Editing a minibinder against a DinB family protein

The starting design is a 63-residue minibinder with three helices, two of which lie against its target, a DinB family protein from Flavobacteriaceae. All structures and outcomes here are computed rather than measured, and real binding may differ.

Target sequence: MLKQATNQNLEYLEDILNQLNDDQFSRSLEILSKSTIGMHVRHILEFYTCLINAVKRNDVVDYDSRVRDTSLESSTLNCLNTIQNISEFLDGVNEDIDMKLRVNYALASNKEGDETITINTSLHRELQYNIEHAVHHLAIIKIGIRSLEDSFNLDENFGVAASTIRNKNACAQ

Starting design: GSSFFSFKGINIEALIDGLEEFGYDPEEIRRMMRAFARARDLSPEEIEEFMDQVDEILEERRQ

Binder helix 1 rests L15 on target L32, and L19 and F22 around target I143. In the following loop, Y24 hydrogen bonds to target K142 and G159. Helix 2 runs past the target histidines H40, H43, H136 and H137, setting F36 against target L32, H40 and I140 and pairing R38 with target D64. Helix 3 touches target D114 through P44. Each step edits the best design so far, called the parent sequence, and is judged against it. Edited positions always belong to the binder.

If R40->N is made in step 1, binding to the target is predicted to be poorer. R40, on helix 2, hydrogen bonds to the backbone of target S33, and asparagine may be too short to do the same. The variant cannot be placed reliably on the target, so this remains an inference.

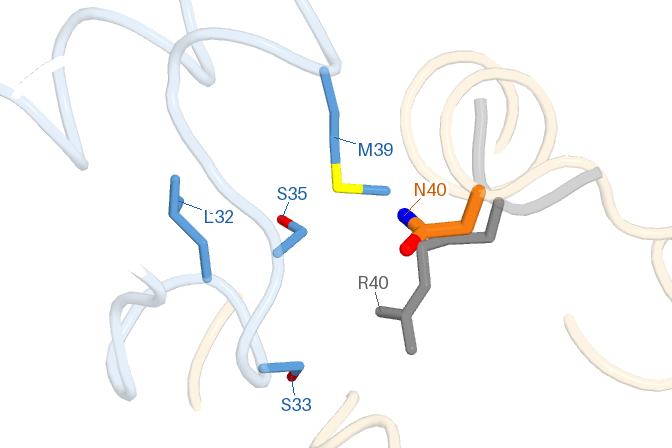
R40->N near target L32, S33, S35 and M39, with the old side chain gray, the new one orange and target residues blue. Only one of the repeated predictions is pictured each time, with dashes for its possible hydrogen bonds; some don't hold up in repeat predictions, and the text doesn't count them.

In step 2, the prediction is that G9->L + G18->F weakens binding. G9, in a loop, only grazes target S33, as G18 on helix 1 does target I143. Large side chains might crowd these spots or restrict the backbone, but the variant's position is uncertain and neither edit is tested alone.

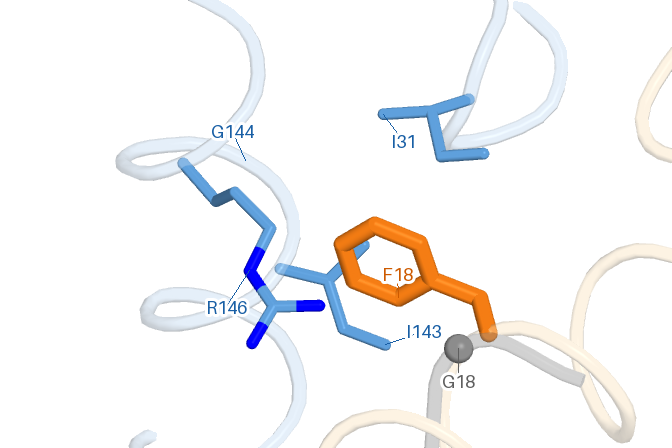
G18->F near target I31, I143 and R146, with the variant laid onto the parent's pose.

For the E28->R variant of step 3, we'd expect weaker binding than the parent's. E28, on helix 2, hydrogen bonds to target T164. Arginine reverses the charge and replaces a hydrogen bond acceptor with a donor, which may suit this spot less well, though there is no dependable structure to check.

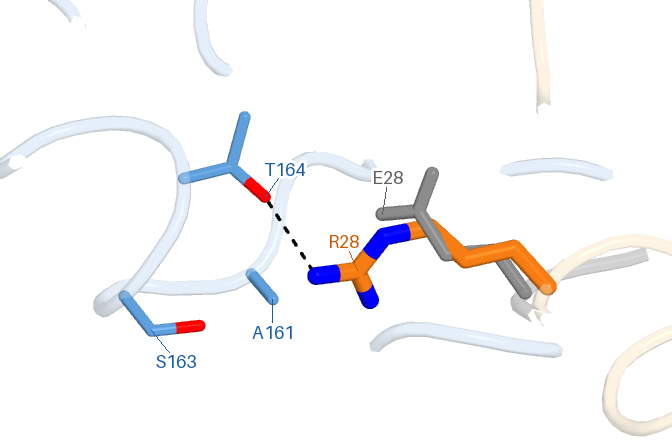
E28->R beside target A161, S163 and T164.

If R40->A + E48->W is made in step 4, binding is expected to be poorer. Alanine removes the long polar side chain beside target S33, while E48, on helix 3, has no lasting contact to lose. The result fits a role for R40, but the tryptophan may also contribute, and the variant's contacts are too uncertain to read.

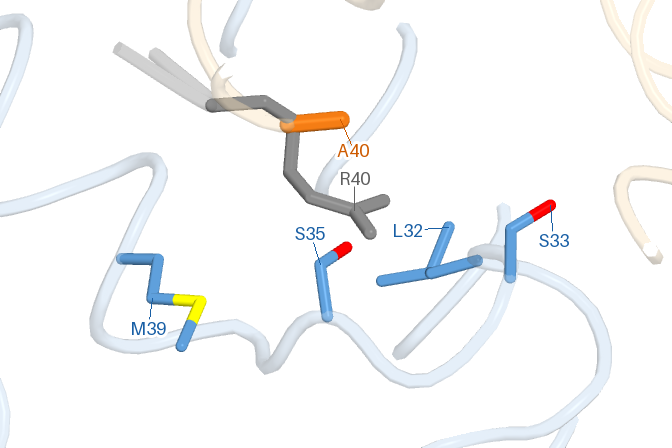
R40->A beside target L32, S33, S35 and M39.

Our expectation in step 5 is that N11->Q + E48->A weakens binding. The binder's loop residue N11 bonds to target S33 through its backbone, which glutamine could also do, and E48 has no steady partner. The old contacts do not explain the loss, and the new ones cannot be trusted. The starting design remains the parent sequence.

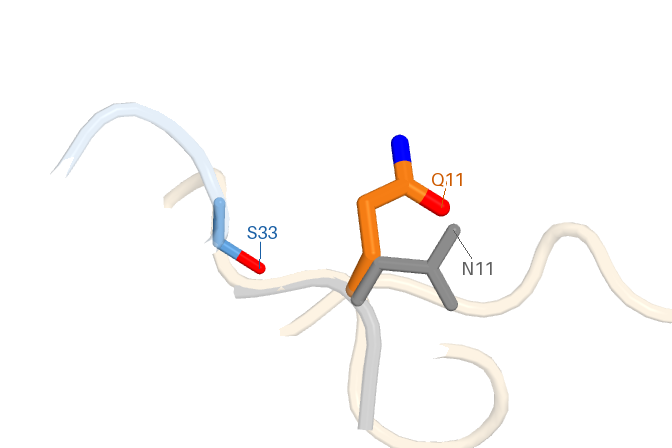
N11->Q beside target S33.

For R31->H + P44->L in step 6, we'd expect much stronger binding than the parent's. On helix 2, histidine rests against target H136 just as arginine does. On helix 3, proline touches target D114, whereas leucine reaches N104 and Y105 in a target strand. A larger nonpolar side chain lying against that strand is a plausible source of the gain, but the edits arrive together and neither can take sole credit. Both are carried forward.

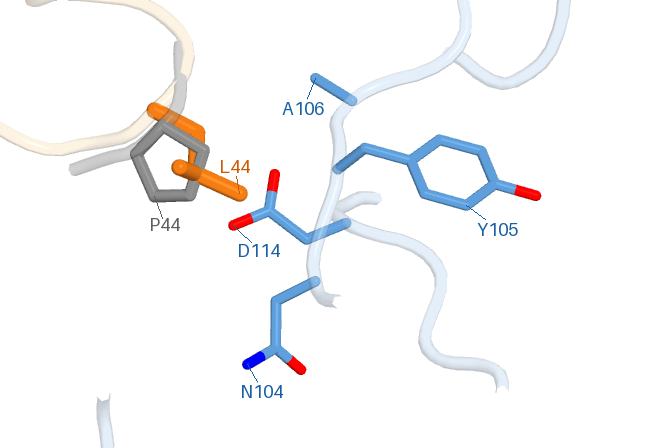
P44->L beside target N104, Y105, A106 and D114.

If M32->Q + R38->D is made in step 7, predicted binding is poorer. Glutamine keeps the methionine's contacts with target H136 and A139. R38 lies against target H43 and F47, forms a salt bridge with D64 and hydrogen bonds to Y129, while aspartate merely brushes H43. Losing those interactions and putting an acid near target D64 seems the likelier cause, although the two edits are not separated.

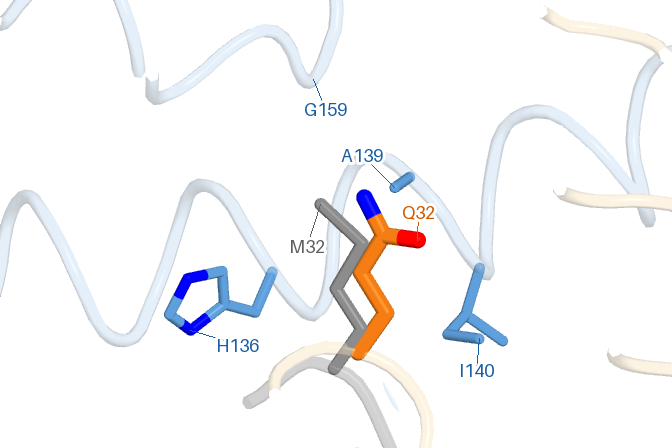
M32->Q beside target H136, A139, I140 and G159.

In step 8, the prediction is that E45->R strengthens binding. E45, on helix 3, makes no consistent contact. Arginine lies against target A106 and hydrogen bonds to the backbone of target L107 and N110. Its long side chain can donate hydrogen bonds to backbone carbonyls, which glutamate cannot, and this probably ties helix 3 to the target loop. The edit joins R31->H + P44->L in the parent sequence.

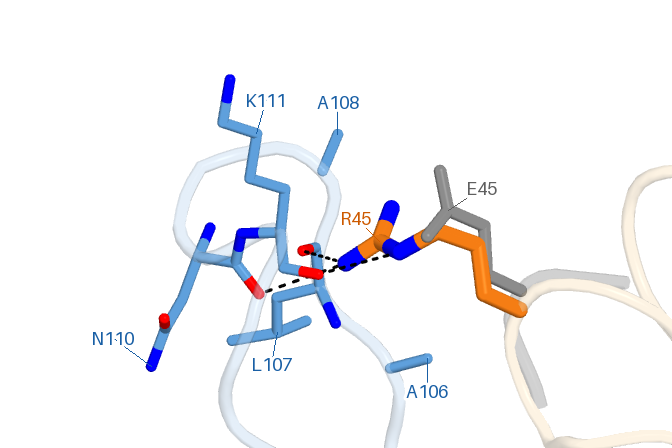
E45->R beside target A106, L107, A108, N110 and K111.

For I10->T + R38->F in step 9, we'd expect weaker binding than the new parent's. Threonine gives up the contact that I10, in a binder loop, makes with target S33. Phenylalanine sits against target H43 and F47, and its backbone bonds to H43, but the links to target D64 and Y129 disappear. Aromatic contact appears a poor substitute for them, though either edit could be responsible.

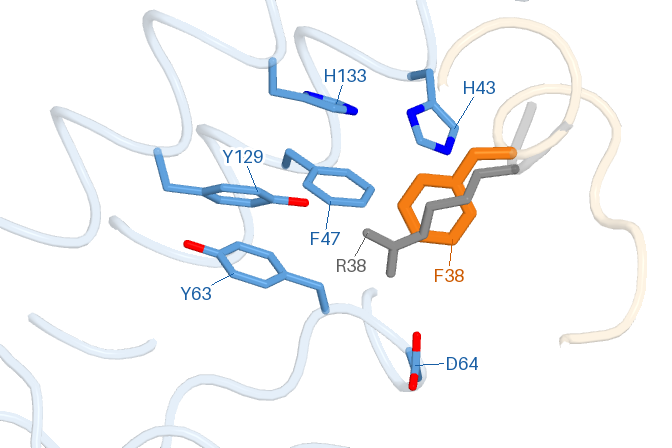
R38->F among target H43, F47, D64 and Y129.

If L44->R is made in step 10, binding is expected to be far poorer. In the parent, L44 touches target N104, Y105 and D114. Arginine gains salt bridges with target D64 and D114 and a bond to the N104 backbone, but leaves Y105, and binder R45 loses its bond to target L107. New charge pairs must pay for shedding water, and here they seem worth less than the fit of leucine against the tyrosine.

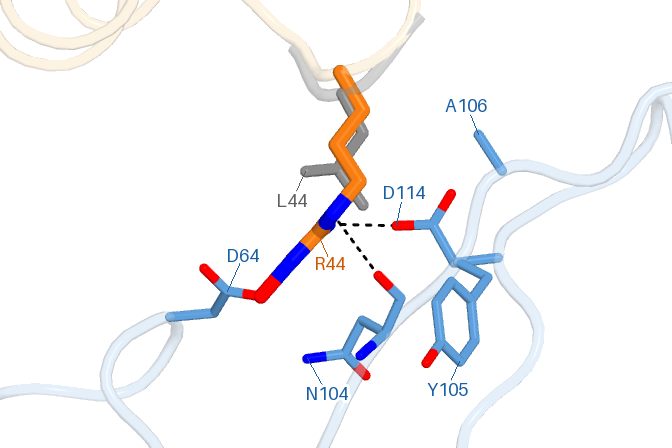
L44->R among target D64, N104, Y105 and D114.

Our expectation in step 11 is that F36->Q greatly weakens binding. The ring of F36, on helix 2, touches target L32, S35, H40 and I140. Glutamine stays against the latter two and hydrogen bonds to H40, but loses L32 and S35. Farther away, binder F22 and Y24 lose their hold on target K142. This partly nonpolar site probably needs a bulky hydrophobic group to seat the binder.

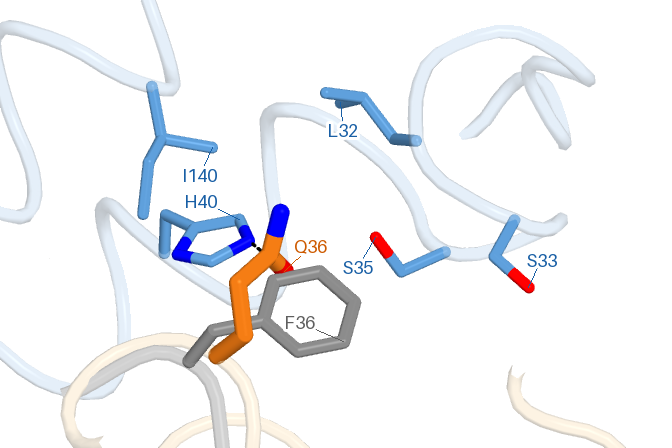
F36->Q among target L32, S35, H40 and I140.

For the R40->Y variant of step 12, we'd expect much weaker binding than the parent's. Tyrosine retains a hydrogen bond to the backbone of target S33 and adds contact with target S35, so the contacts do not account for the drop. Arginine's charge or flexibility may matter, which would also fit the results with asparagine and alanine.

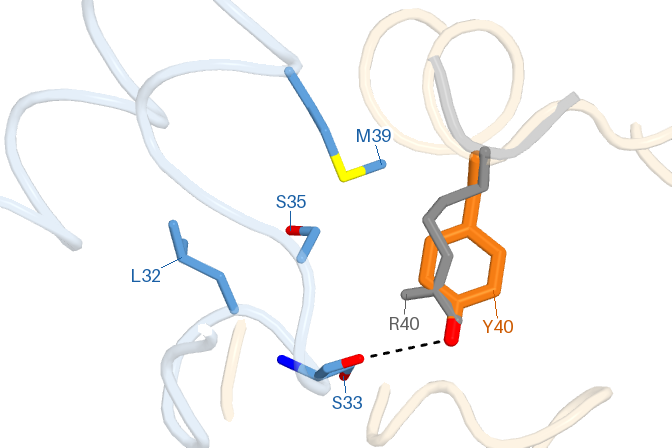
R40->Y beside target L32, S33, S35 and M39.

If R38->E is made in step 13, binding is predicted to be poorer. Glutamate finds partners of its own, resting on target H43 and hydrogen bonding to target H133, but abandons F47, D64 and Y129. As a single edit, it points to position 38 itself, where a negative charge presumably sits poorly near the target's aspartate.

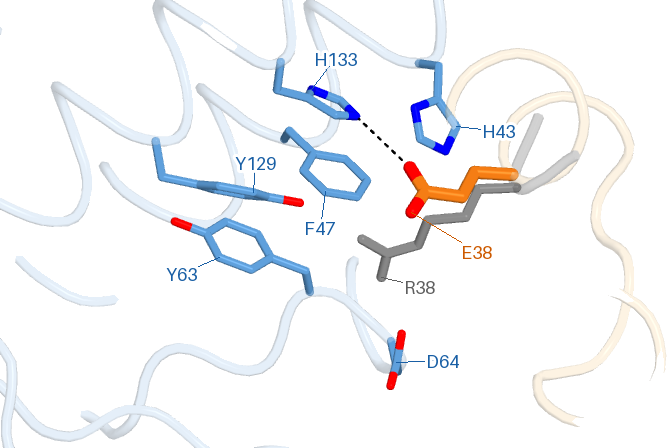
R38->E among target H43, F47, D64, Y129 and H133.

In step 14, the prediction is that R38->W weakens binding sharply. Tryptophan lies against target H43 and H133, with a backbone bond to H43, and keeps none of arginine's partners. Binder L19, F22 and Y24 also lose contacts with target A139 or K142, suggesting that the large ring disturbs the fit well beyond its own site.

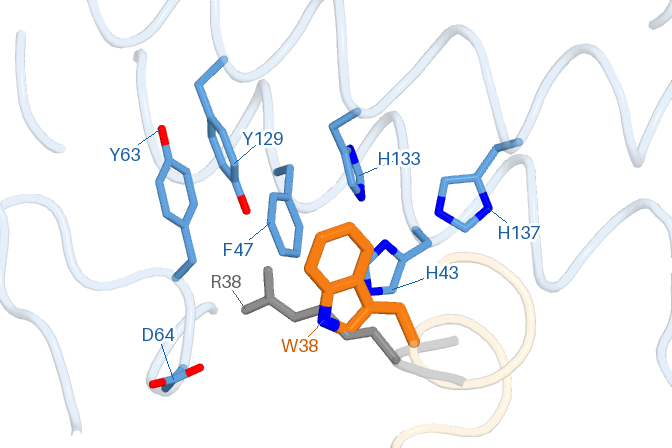
R38->W among target H43, D64, Y129, H133 and H137.

For F36->N + L44->R in step 15, we'd expect weaker binding than the parent's. Asparagine hydrogen bonds to target S35, H40 and the L32 backbone, but does not reach I140. Arginine pairs with target D114 and leaves N104 and Y105, while binder R38 loses its usual partners. Polar bonds again seem unable to replace nonpolar packing. The contacts do not explain why the loss is smaller than with L44->R alone.

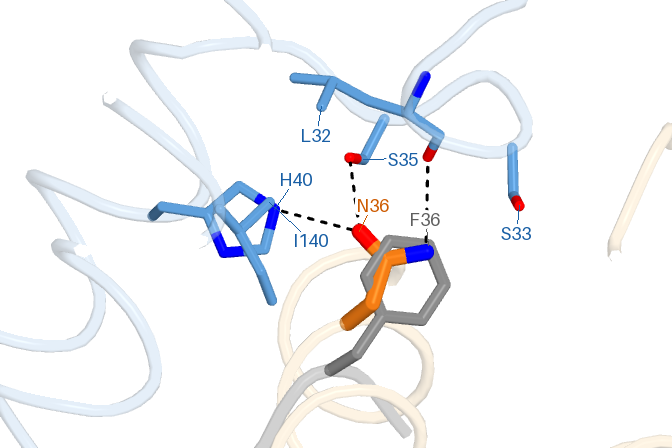
F36->N among target L32, S35, H40 and I140.

If R38->G is made in step 16, computed binding is far poorer. Glycine offers only a backbone hydrogen bond to target H43, leaving F47, D64 and Y129 without their partner, and binder Y24 loses its bond to target K142. Glycine also favors helices poorly, so a looser helix 2 may add to the cost.

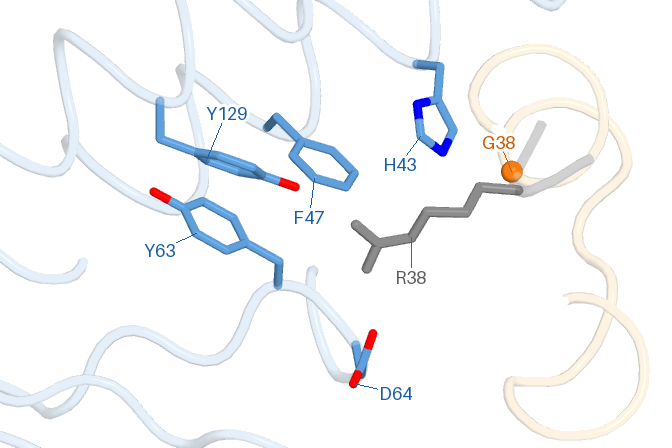
R38->G among target H43, F47, D64 and Y129.

Our expectation in step 17 is that E28->L + R38->M greatly weakens binding. In this parent E28 only skims target T164, and leucine is similarly marginal against target H136. Methionine touches target H43 and preserves the F47 contact, but cannot supply the salt bridge to D64 or the bond to Y129. With the other substitutions at position 38, this suggests that a long chain is insufficient without the charged tip, although E28->L may share the blame.

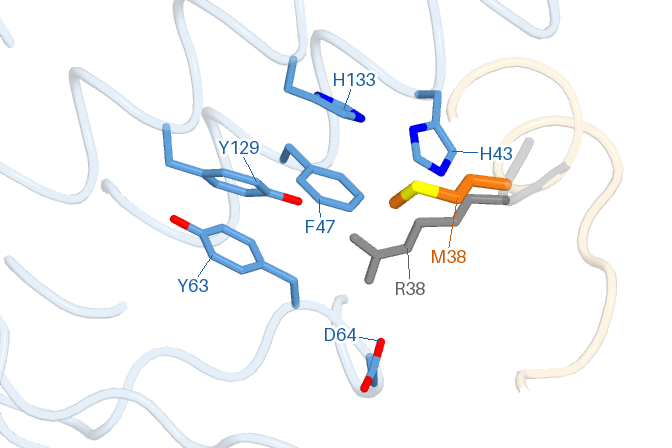
R38->M among target H43, F47, D64 and Y129.

For G18->A + F36->Q in step 18, we'd expect weaker binding than the parent's. Alanine settles against target I143, which glycine hardly reaches. Glutamine bonds to target S35, H40 and the L32 backbone but loses I140. The drop is smaller than with F36->Q alone, so alanine may compensate in part, though it is untested alongside F36.

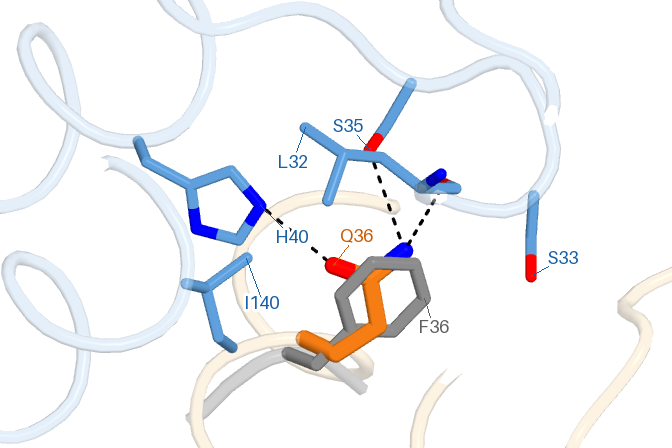
F36->Q beside target L32, S33, S35, H40 and I140.

If Y24->F is made in step 19, binding is predicted to be far poorer. Y24, in the loop after helix 1, lies against target A139 and G159 and hydrogen bonds to K142 and the G159 backbone. Phenylalanine lacks only the hydroxyl, yet loses all of these and just grazes target I143. Binder F22 also slips from target K142 and R146. The hydroxyl appears to hold both its own ring and its neighbors in place.

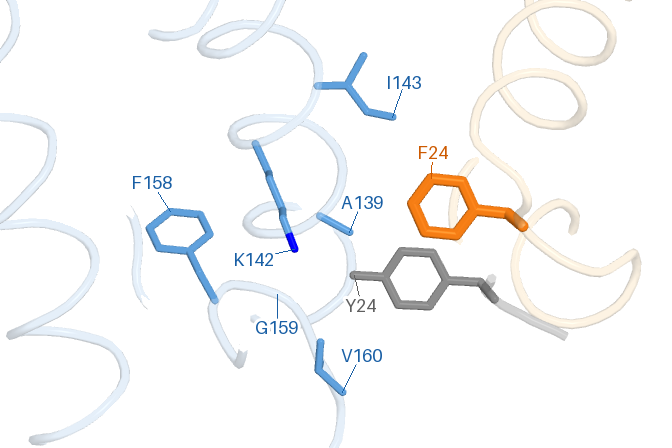
Y24->F among target A139, K142, I143 and G159.

The best design overall comes from step 8 and carries R31->H + P44->L + E45->R. It is predicted to bind far better than the starting design, and its interface is modelled with confidence.

Final design: GSSFFSFKGINIEALIDGLEEFGYDPEEIRHMMRAFARARDLSLREIEEFMDQVDEILEERRQ

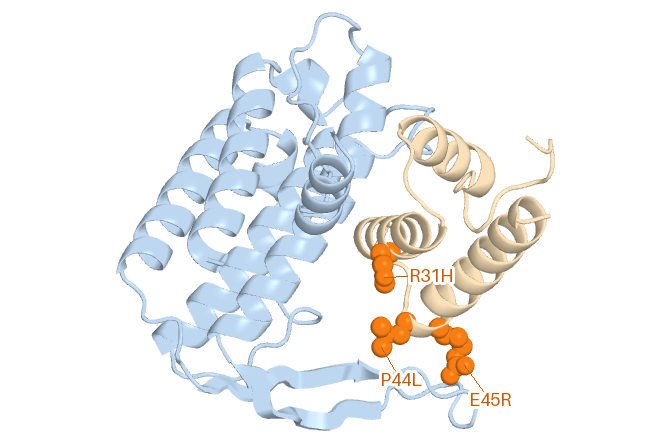
The final complex, with the target pale blue, the binder pale orange and the side chains that differ from the start as orange spheres.

The predictions favor a binder that lays L15, L19, F22 and M32 over target L32, A139 and I143, with a large hydrophobic ring at position 36 between target L32, H40 and I140. They favor tyrosine at 24 to bond with target K142 and G159, arginine at 38 to meet target F47, D64 and Y129, and arginine at 40 beside target S33. Helix 3 extends the interface with leucine at 44 against target N104 and Y105, favored in company with histidine at 31, and with arginine at 45 to engage the backbone of target L107 and N110.

They disfavor small polar amides at binder position 36, arginine at 44 or 28, loss of the hydroxyl at 24, and every replacement tried at 38 and 40. Against this target, an added hydrogen bond or salt bridge is not expected to help when it displaces a well-fitted side chain, whereas an idle position within reach of the target is a promising place to add one.